The surface that this minibinder covered on a betaproteobacterial glucokinase centered on the edge of a β-sheet, where backbone groups were available for pairing, and on the leucine- and alanine-rich faces of nearby helices. The starting design, 78 residues long, laid its second strand along that edge and rested two helices against the target's C-terminal helical region. All structures and outcomes here were computed, not measured, so every statement about binding is a prediction from a modeled interface.

Target sequence: MSALVPHAGGWRALAGEGGHTSFAPANEREIGIWRYASARFGHVSHERLLSGSGLSLLHRALCALDGAEEAGLAPAEVSARGLSGADARCREALEIFCALLGSAAGNLALTLGARGGVYIGGGIVPRLSGFFEQSPFRRRFEDKGRMSAYLADIPVYLITSAYPALPGVAAHLADHLAPRSDPAPVAAPTHPRGGTAGDMHA

Starting binder sequence: MPRPVVVVPFGGSVLILLREDPEEERELREAVRILAEKTGLSESEALFELMKELARRENLERWKRGEPLKFIPPEEVN

The predicted pose of the binder on its target:
């Protein structure tokens, strides 16, 4: 996973281990998944598995491990069948997805000292909110050896609103936020002499 | 190539966003721009306020019913 920080003129991913950390299997089932993915992609990072296409990959790996025909289900289909309980393998794929997300989130919380909380959203997360509460997410989030007590006190918040609602949320929030401080005199000087420099090319 | 997972540290918190669609990123960036522009917040601050508000909205119906607000609680160890 990569950290994203504001940068002049945009957003910039931080170089770091978050986006490139290896998947660390916790049990034999996950080891089998790792072997399946490694044979196809080489390095198996959290980024590859923590996405919609990653959910499909998890399902395909489980099919292979069980000797079942790989159906090639799209991510939305894996999630729908897993959430309804109509397909046990799809449900297992969702459980593993949540476990891996939990493990990755716990690593980030430790790395960043994020005692104030972990907020998780985007992608498939809005569809999984009730499922997360019942999933292995929290156990895997906290499962960090002697640091488990530290993580046990860290709240995790799910962001379940779909992104198409975001412009409306922004407008509403802008109307209801009090000015937090004197606005920086942001308009006053377009004199951010450092900010208007042509070094935006790098 | 867009990153499928984005991590945004904010003070004592962290935001993890699963990104799968350039349209989702565009919508997020537009919302951040709108809020930052109207409030004077930095883009980082605006992003975090948006994500907190979205999390709060998940809990709104529970609040109306007097139910506990939704979050993933510490897992019982036993």

Each variant was made from, and compared with, the best design up to that point, called the template. Target residues are labeled as such, and all others belong to the binder.

Once Val14→Phe, Glu27→Leu and Leu54→Arg were in the sequence, predicted affinity was lower. Val14, in the second strand, had fitted against target Leu112, Ala114 and Val118, and Leu54, in the second helix, against target Ile159, Leu166 and Val169. Glu27 had only grazed the surface. The variant could not be placed reliably. Crowding by the phenyl ring or a charge in a nonpolar patch were plausible causes, though neither was tested alone.

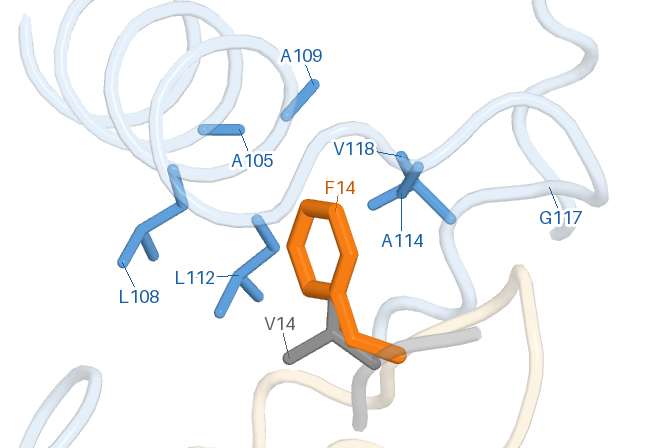
Val14→Phe near target Leu108, Leu112, Ala114 and Val118, with the old side chain in gray, the new one in orange and target residues in blue. Throughout, dashed lines are the polar contacts of just the one model drawn; some don't hold up in repeat predictions, and the text doesn't count them.

With Gly12→Asn adopted, the target was predicted to be held more tightly. This residue, in the loop before the second strand, made backbone hydrogen bonds to target Arg115 and Gly116 both before and after, so its own contacts did not explain the gain. Elsewhere, Leu18 picked up target Leu101, while a few contacts lapsed, including that of Ile16 with target Ile120. This variant became the template.

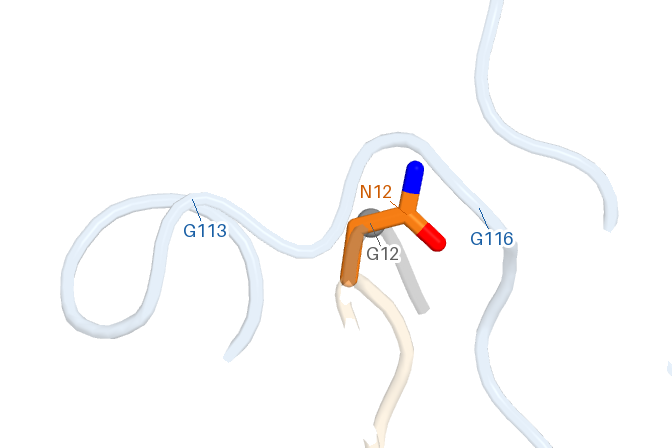
Gly12→Asn beside target Gly113 and Gly116.

Where Phe10→Pro, Glu58→Gly and Phe71→Ile were made, the binder's modeled affinity slipped. Position 10, in the first strand, stopped packing against target Tyr119, and loop position 58 lost its hydrogen bond to target Thr160. Ile71 lacked even the glancing contacts of Phe71. The binder shifted, breaking the salt bridge from Arg3 to target Glu47. Proline, which has no backbone NH, may also have disturbed the strand.

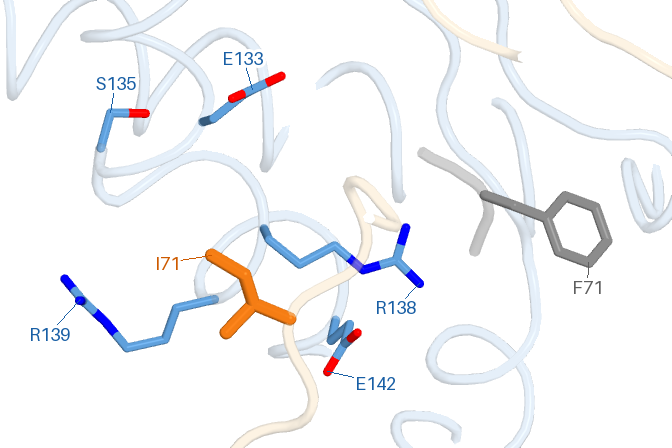
Phe71→Ile near target Glu133, Arg138 and Glu142, with the old binder overlaid on the new pose.

Once Arg3→Ser and Ile16→Thr were introduced, computed affinity was far lower. Arg3 had paired with target Glu47, and Ile16 had pointed from the second strand toward target Ala105, Leu108 and Val118. No dependable binding arrangement emerged. Serine cannot form a salt bridge, and threonine would bring a hydroxyl into a hydrophobic site, so either change could have contributed.

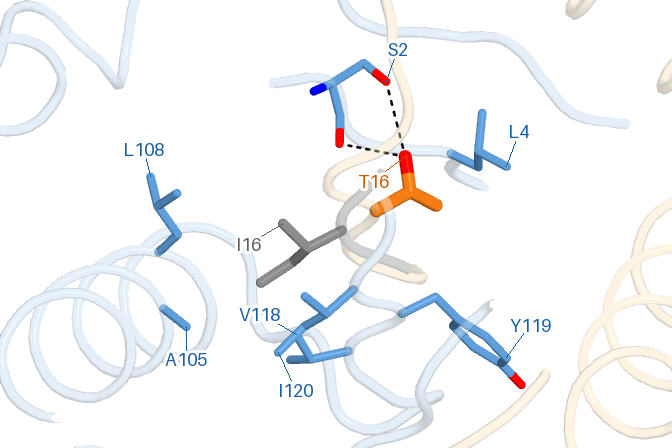
Ile16→Thr among target Ala105, Leu108, Val118 and Ile120.

With Phe10→Glu, Arg62→Leu and Leu69→Pro adopted, the target was expected to be held more weakly. Position 10 traded aromatic packing on target Tyr119 for a salt bridge to target Arg115, while position 62, in the third strand, lost its bridge to target Glu133. Loop residue 69 made no lasting contact in either form. The binder moved and its N-terminal residues left target Glu47, so the new ion pair apparently did not cover the losses.

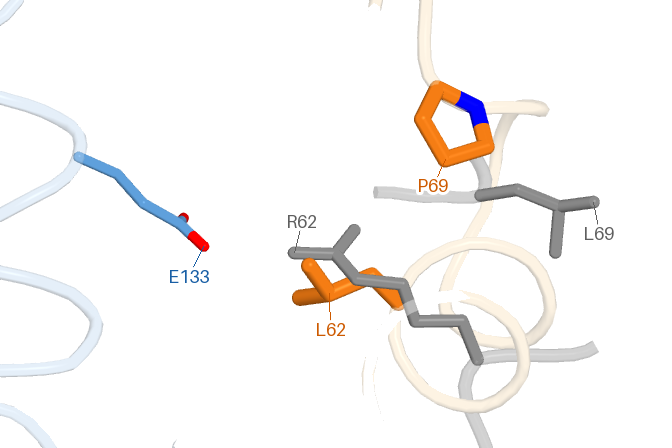
Leu69→Pro and Arg62→Leu near target Glu133, with the old binder overlaid on the new pose.

Where Val7→Gln and Asn12→Gln were made, predicted affinity fell. Val7, in the first strand, had lain against target Met1 and Leu108, nonpolar partners poorly suited to an amide. Asn12 had bonded through its backbone, which glutamine could in principle also do. That cast more suspicion on position 7, but the modeled complex was too uncertain to check.

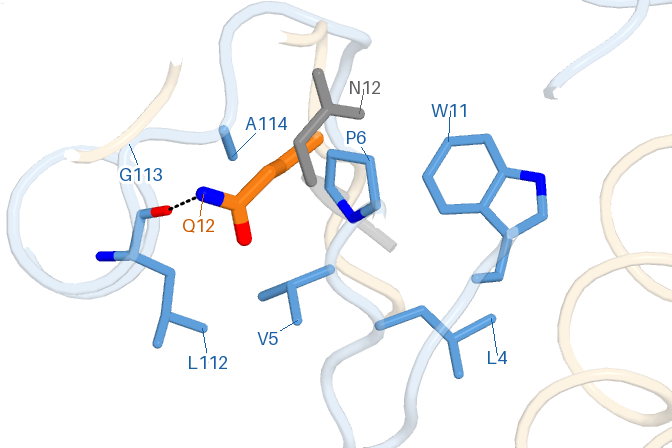
Asn12→Gln near target Trp11, Leu112, Gly113 and Ala114.

Once Glu61→Ile alone was in the sequence, modeled affinity was essentially unchanged. The glutamate, in the third strand, had had no stable partner. Isoleucine, whose branched side chain favors strands, packed against target Ser129 and Thr160 and formed a backbone hydrogen bond with target Leu158 as the binder shifted. The added contacts brought no clear benefit, and the template was kept.

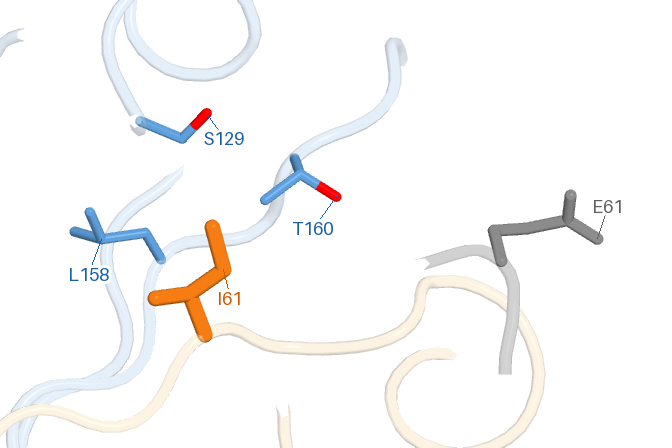
Glu61→Ile with target Ser129, Leu158 and Thr160, the old binder superposed on the new pose.

With Leu17→Glu and Lys52→Ser adopted, the predicted hold on the target was far weaker. Leu17 had sat against target Gly121, within the paired stretch of the second strand, whereas Lys52, in the second helix, had no persistent contact in the template. The variant found no convincing position. The cost of partly burying a carboxylate at the sheet edge seemed the likelier cause.

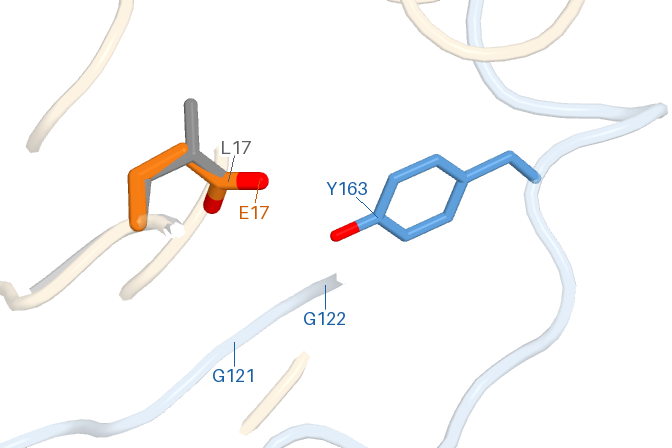
Leu17→Glu beside target Gly121, Gly122 and Tyr163.

Where Glu27→Ser, Glu58→Val and Lys70→Val were made, computed affinity was roughly preserved. In the first helix, position 27 exchanged packing on target Tyr163 and Pro164 for a hydrogen bond to that tyrosine's backbone. Position 58 made the opposite exchange at target Thr160, and loop position 70 left target Ser129. These small trades, in a shifted pose, may have offset one another, and none was carried forward.

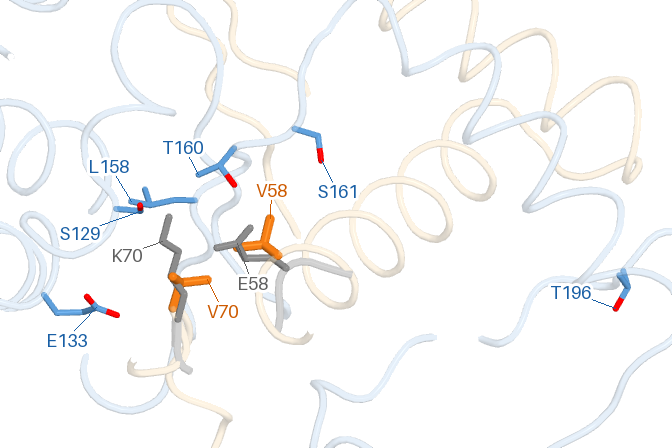
Lys70→Val and Glu58→Val near target Ser129, Glu133, Leu158 and Thr160.

Once Leu15→His, Leu35→Ile and Pro73→Thr were in place, expected affinity was much lower. Leu15, in the second strand, had covered target Tyr119, and Leu35, in the first helix, had met target Leu173 and Ala174. Pro73 lay in a loop without a regular partner. No trustworthy complex was obtained. Histidine is more polar than leucine, and isoleucine is less comfortable in a helix, so either could have spoiled the packing.

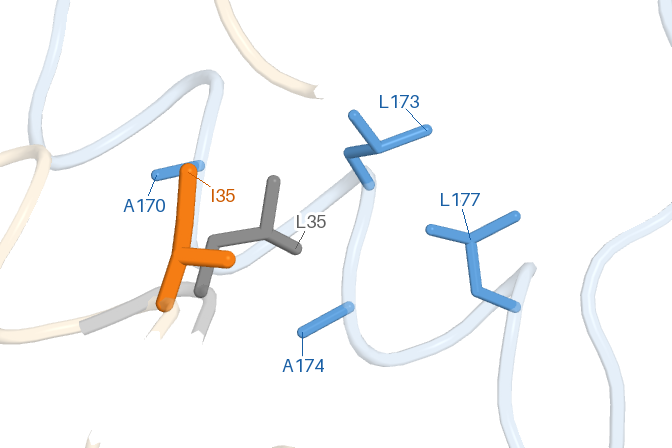
Leu35→Ile near target Ala170, Leu173, Ala174 and Leu177, with the variant overlaid on the template's pose.

With Asn12→Gly, Asn59→Glu and Asn78→Gln adopted, the target was held more weakly in the prediction. Glycine kept the backbone bonds to target Arg115 and Gly116, and loop positions 59 and 78 engaged nothing steadily before or after. The binder shifted, and Val8 lost target Trp11. The result fitted the earlier advantage of asparagine over glycine at position 12, perhaps a matter of a less flexible loop.

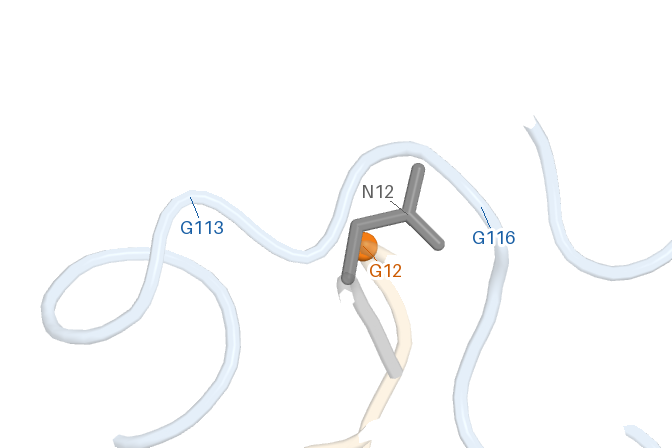
Asn12→Gly beside target Gly113 and Gly116.

Where Leu35→Gln, Leu41→Tyr and Leu50→Glu were made, modeled affinity dropped sharply. All three leucines had faced one target helix: Leu35 rested on target Leu173 and Ala174, Leu41 brushed target Leu177, and Leu50 lightly touched target Val169, Ala170 and Leu173. The variant's placement was unresolved. More polar side chains probably suited this greasy face badly, and may also have unsettled the binder's own fold.

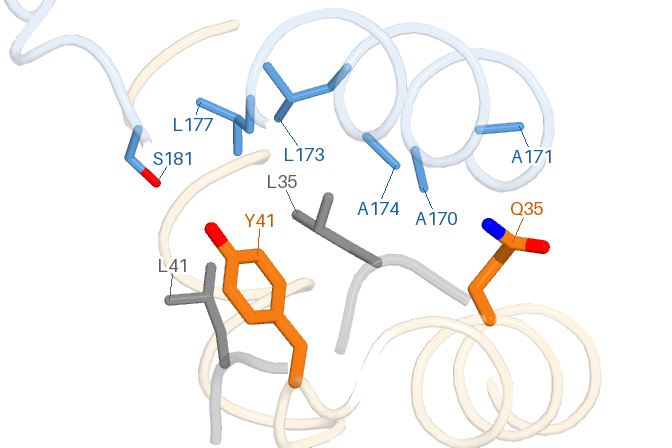
Leu41→Tyr and Leu35→Gln near target Leu173, Ala174 and Leu177, with the variant superposed on the template's pose.

Once Asn78→Gln was introduced by itself, predicted affinity was about the same. Neither amide held on to the target from the binder's C-terminus, although the pose moved and Arg3 lost its salt bridge to target Glu47. This suggested that Gln78 had not driven the loss when it accompanied Gly12 and Glu59. The template stayed as it was.

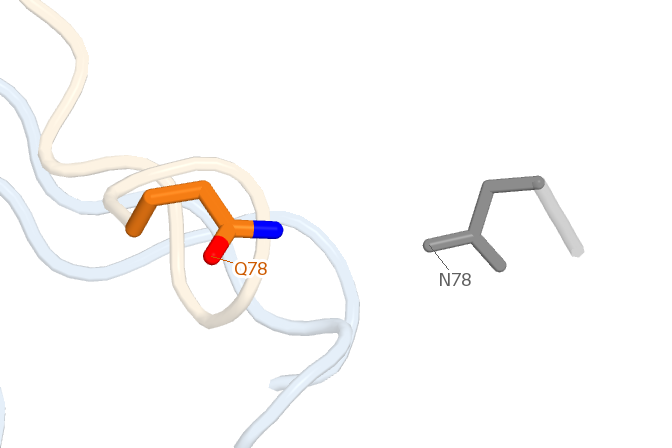
Asn78→Gln, with the old binder overlaid on the new pose and no target residue near enough to draw.

With Arg56→Lys and Phe71→Gln adopted, the target was expected to be held about equally tightly. Position 56, in the second helix, stayed positive and unengaged. Gln71 settled against target Tyr157, which the phenylalanine had only skimmed, while the bridge from Arg3 to target Glu47 again lapsed as the binder moved. Neither that bridge nor a ring at position 71 appeared essential. The changes were not kept.

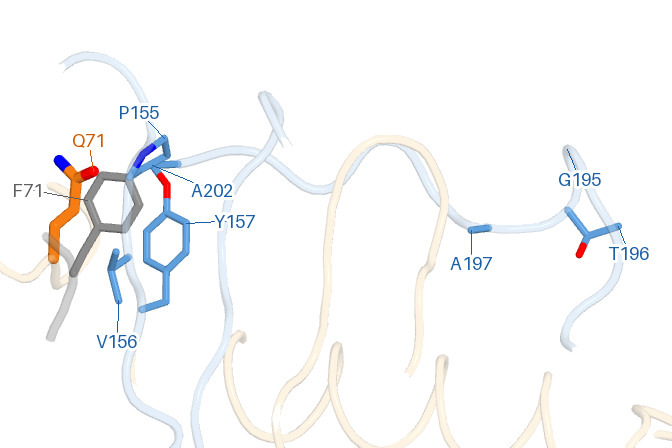
Phe71→Gln beside target Pro155, Val156 and Tyr157.

Where Glu24→Ile, Glu27→Leu and Arg56→Lys were made, computed affinity held about level, leaving the template in place. In the first helix, Ile24 still met target Tyr163 but lacked the glutamate's hydrogen bond to the backbone of target Gly123. Leu27 lay against target Tyr163 and Pro167, and Lys56 remained free. Tolerance of Leu27 here pointed to Phe14 or Arg54 as the trouble in the first variant.

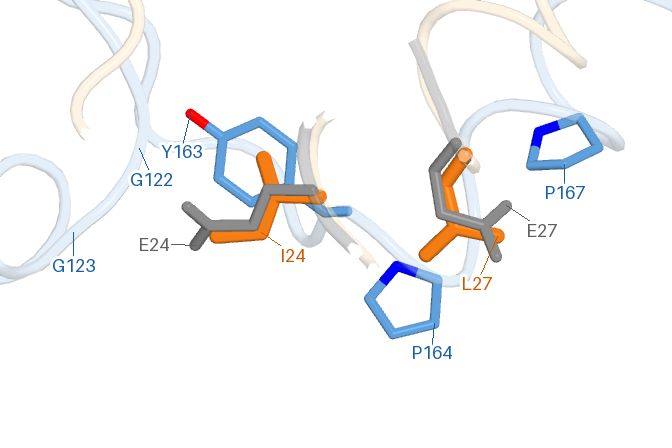
Glu27→Leu and Glu24→Ile near target Gly123, Tyr163, Pro164 and Pro167.

Once Pro4→Lys, Ile16→Leu and Glu61→Ile were in the sequence, predicted affinity was far higher. Lys4, in the N-terminal loop, brought a positive charge near target Glu47 and also reached target Ser51. Leu16 kept the backbone bonds to target Tyr119 and Gly121 and the packing on target Ala105 and Leu108, but contacted target Ile120 in place of target Val118. Ile61 again paired with target Leu158, and in the shifted pose Asn59 bonded to the backbone of target Thr160.

Since Ile61 alone had made little difference, the gain presumably required Lys4, Leu16 or some combination of the changes. All three passed into the new template.

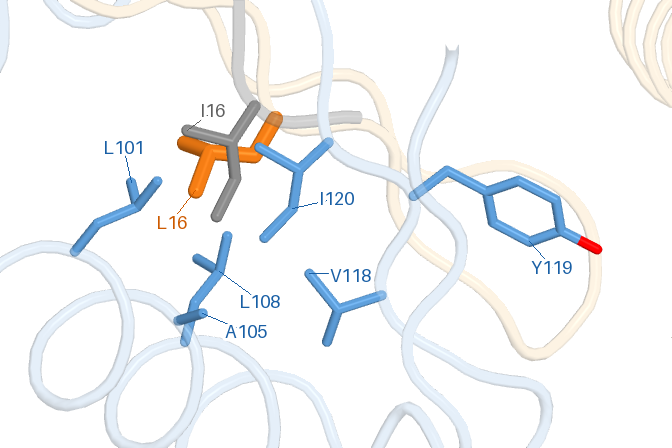
Ile16→Leu among target Leu101, Ala105, Leu108, Val118 and Ile120.

With Arg29→Ser and Asn59→Glu adopted, the modeled hold on the target tightened. Position 29, in the first helix, touched target Trp11 with either side chain. Glu59 retained the backbone bonding to target Thr160 and added a hydrogen bond to target Ser161. Elsewhere, Val7 gained a backbone bond to target Gly16 and Val8 met target Leu14, while Leu18 lost its bond to target Gly123.

Glu59 had earlier appeared in a variant predicted to bind less well, but it had no steady partner then, so any benefit may have depended on the loop already lying against the target. Neither change was tested alone, and both joined the template.

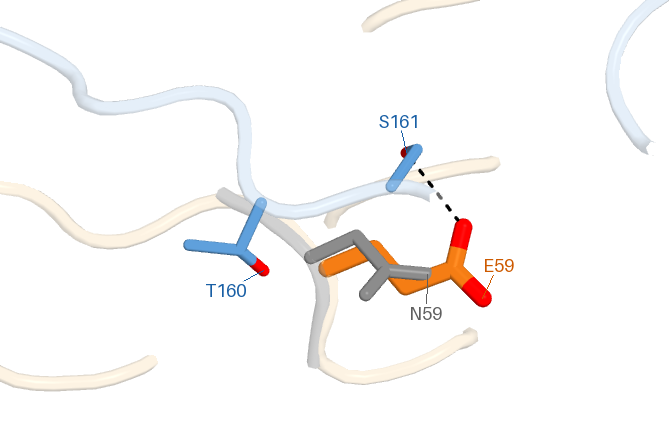
Asn59→Glu beside target Thr160 and Ser161.

Where Leu18→Val, Glu25→His and Arg65→Tyr were made, the binder's predicted affinity slipped. The shorter Val18 kept its backbone bond to target Gly121 but touched target Leu50 instead of target Leu101. His25, in the first helix, lost the hydrogen bond and packing with target Trp11, and loop residue Tyr65 only skirted target Glu142 and Ala152, where arginine had rested. Each site gave something up, so the loss could not be assigned to one, and the template was retained.

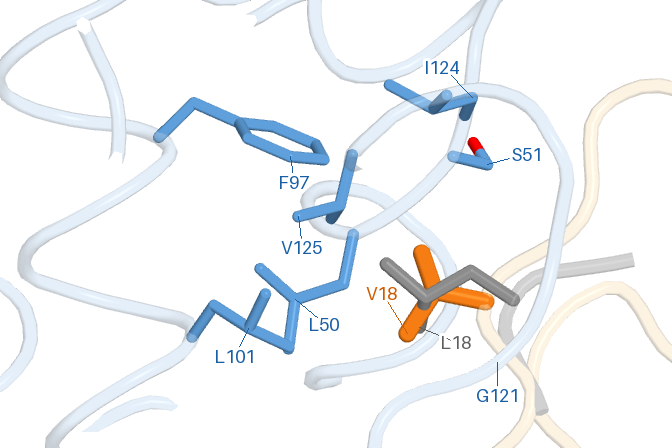
Leu18→Val among target Leu50, Phe97, Leu101 and Ile124.

The best design overall carried Pro4→Lys, Gly12→Asn, Ile16→Leu, Arg29→Ser, Asn59→Glu and Glu61→Ile, and was predicted to bind far better than the start, through a confidently modeled interface.

Its sequence: MPRKVVVVPFGNSVLLLLREDPEEERELSEAVRILAEKTGLSESEALFELMKELARREELIRWKRGEPLKFIPPEEVN

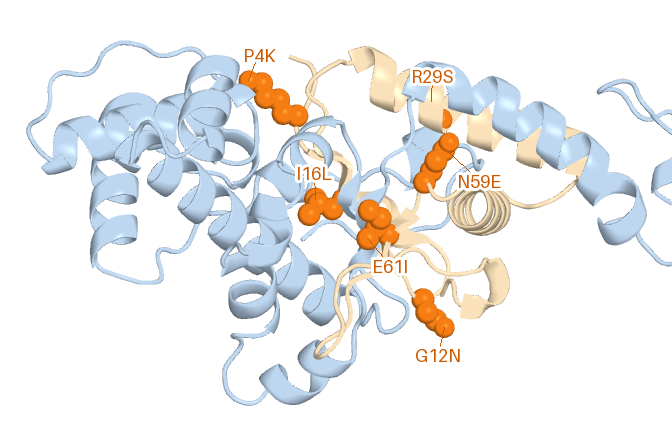
The whole final complex, with the target in pale blue, the binder in pale orange and side chains that differ from the start as orange spheres.

Against this target, the predictions favored a hydrophobic strand at binder positions 14 to 18, paired through its backbone with target Gly117, Tyr119 and Gly121. Val14, Leu16 and Leu18 supplied aliphatic side chains to the surface running from target Leu101 to Leu112, while Leu15 and Leu17 covered the other face. Asparagine was preferred to glycine at position 12, the only gain traced to a single change. A further stretch of backbone pairing joined Glu59, Ile61 and Trp63 to target Thr160, Leu158 and Val156. Around these strands, the favored design kept nonpolar residues at positions 7, 10, 35 and 54, placed Lys4 near target Glu47, and offered hydrogen-bond acceptors from Glu25 to target Trp11 and from Glu59 to target Ser161.

The predictions disfavored variants with polar or charged residues at positions 15 to 17 or in place of the leucines facing target Leu166 to Leu177, and those with a bulky ring at 14, a shorter side chain at 18 or no phenylalanine at 10. These cautions were inferred from grouped changes. Positions 24, 27, 56, 58, 70, 71 and 78 each accepted a substitution with little predicted effect, making them the likelier places to vary while the paired strands and their hydrophobic packing stay intact.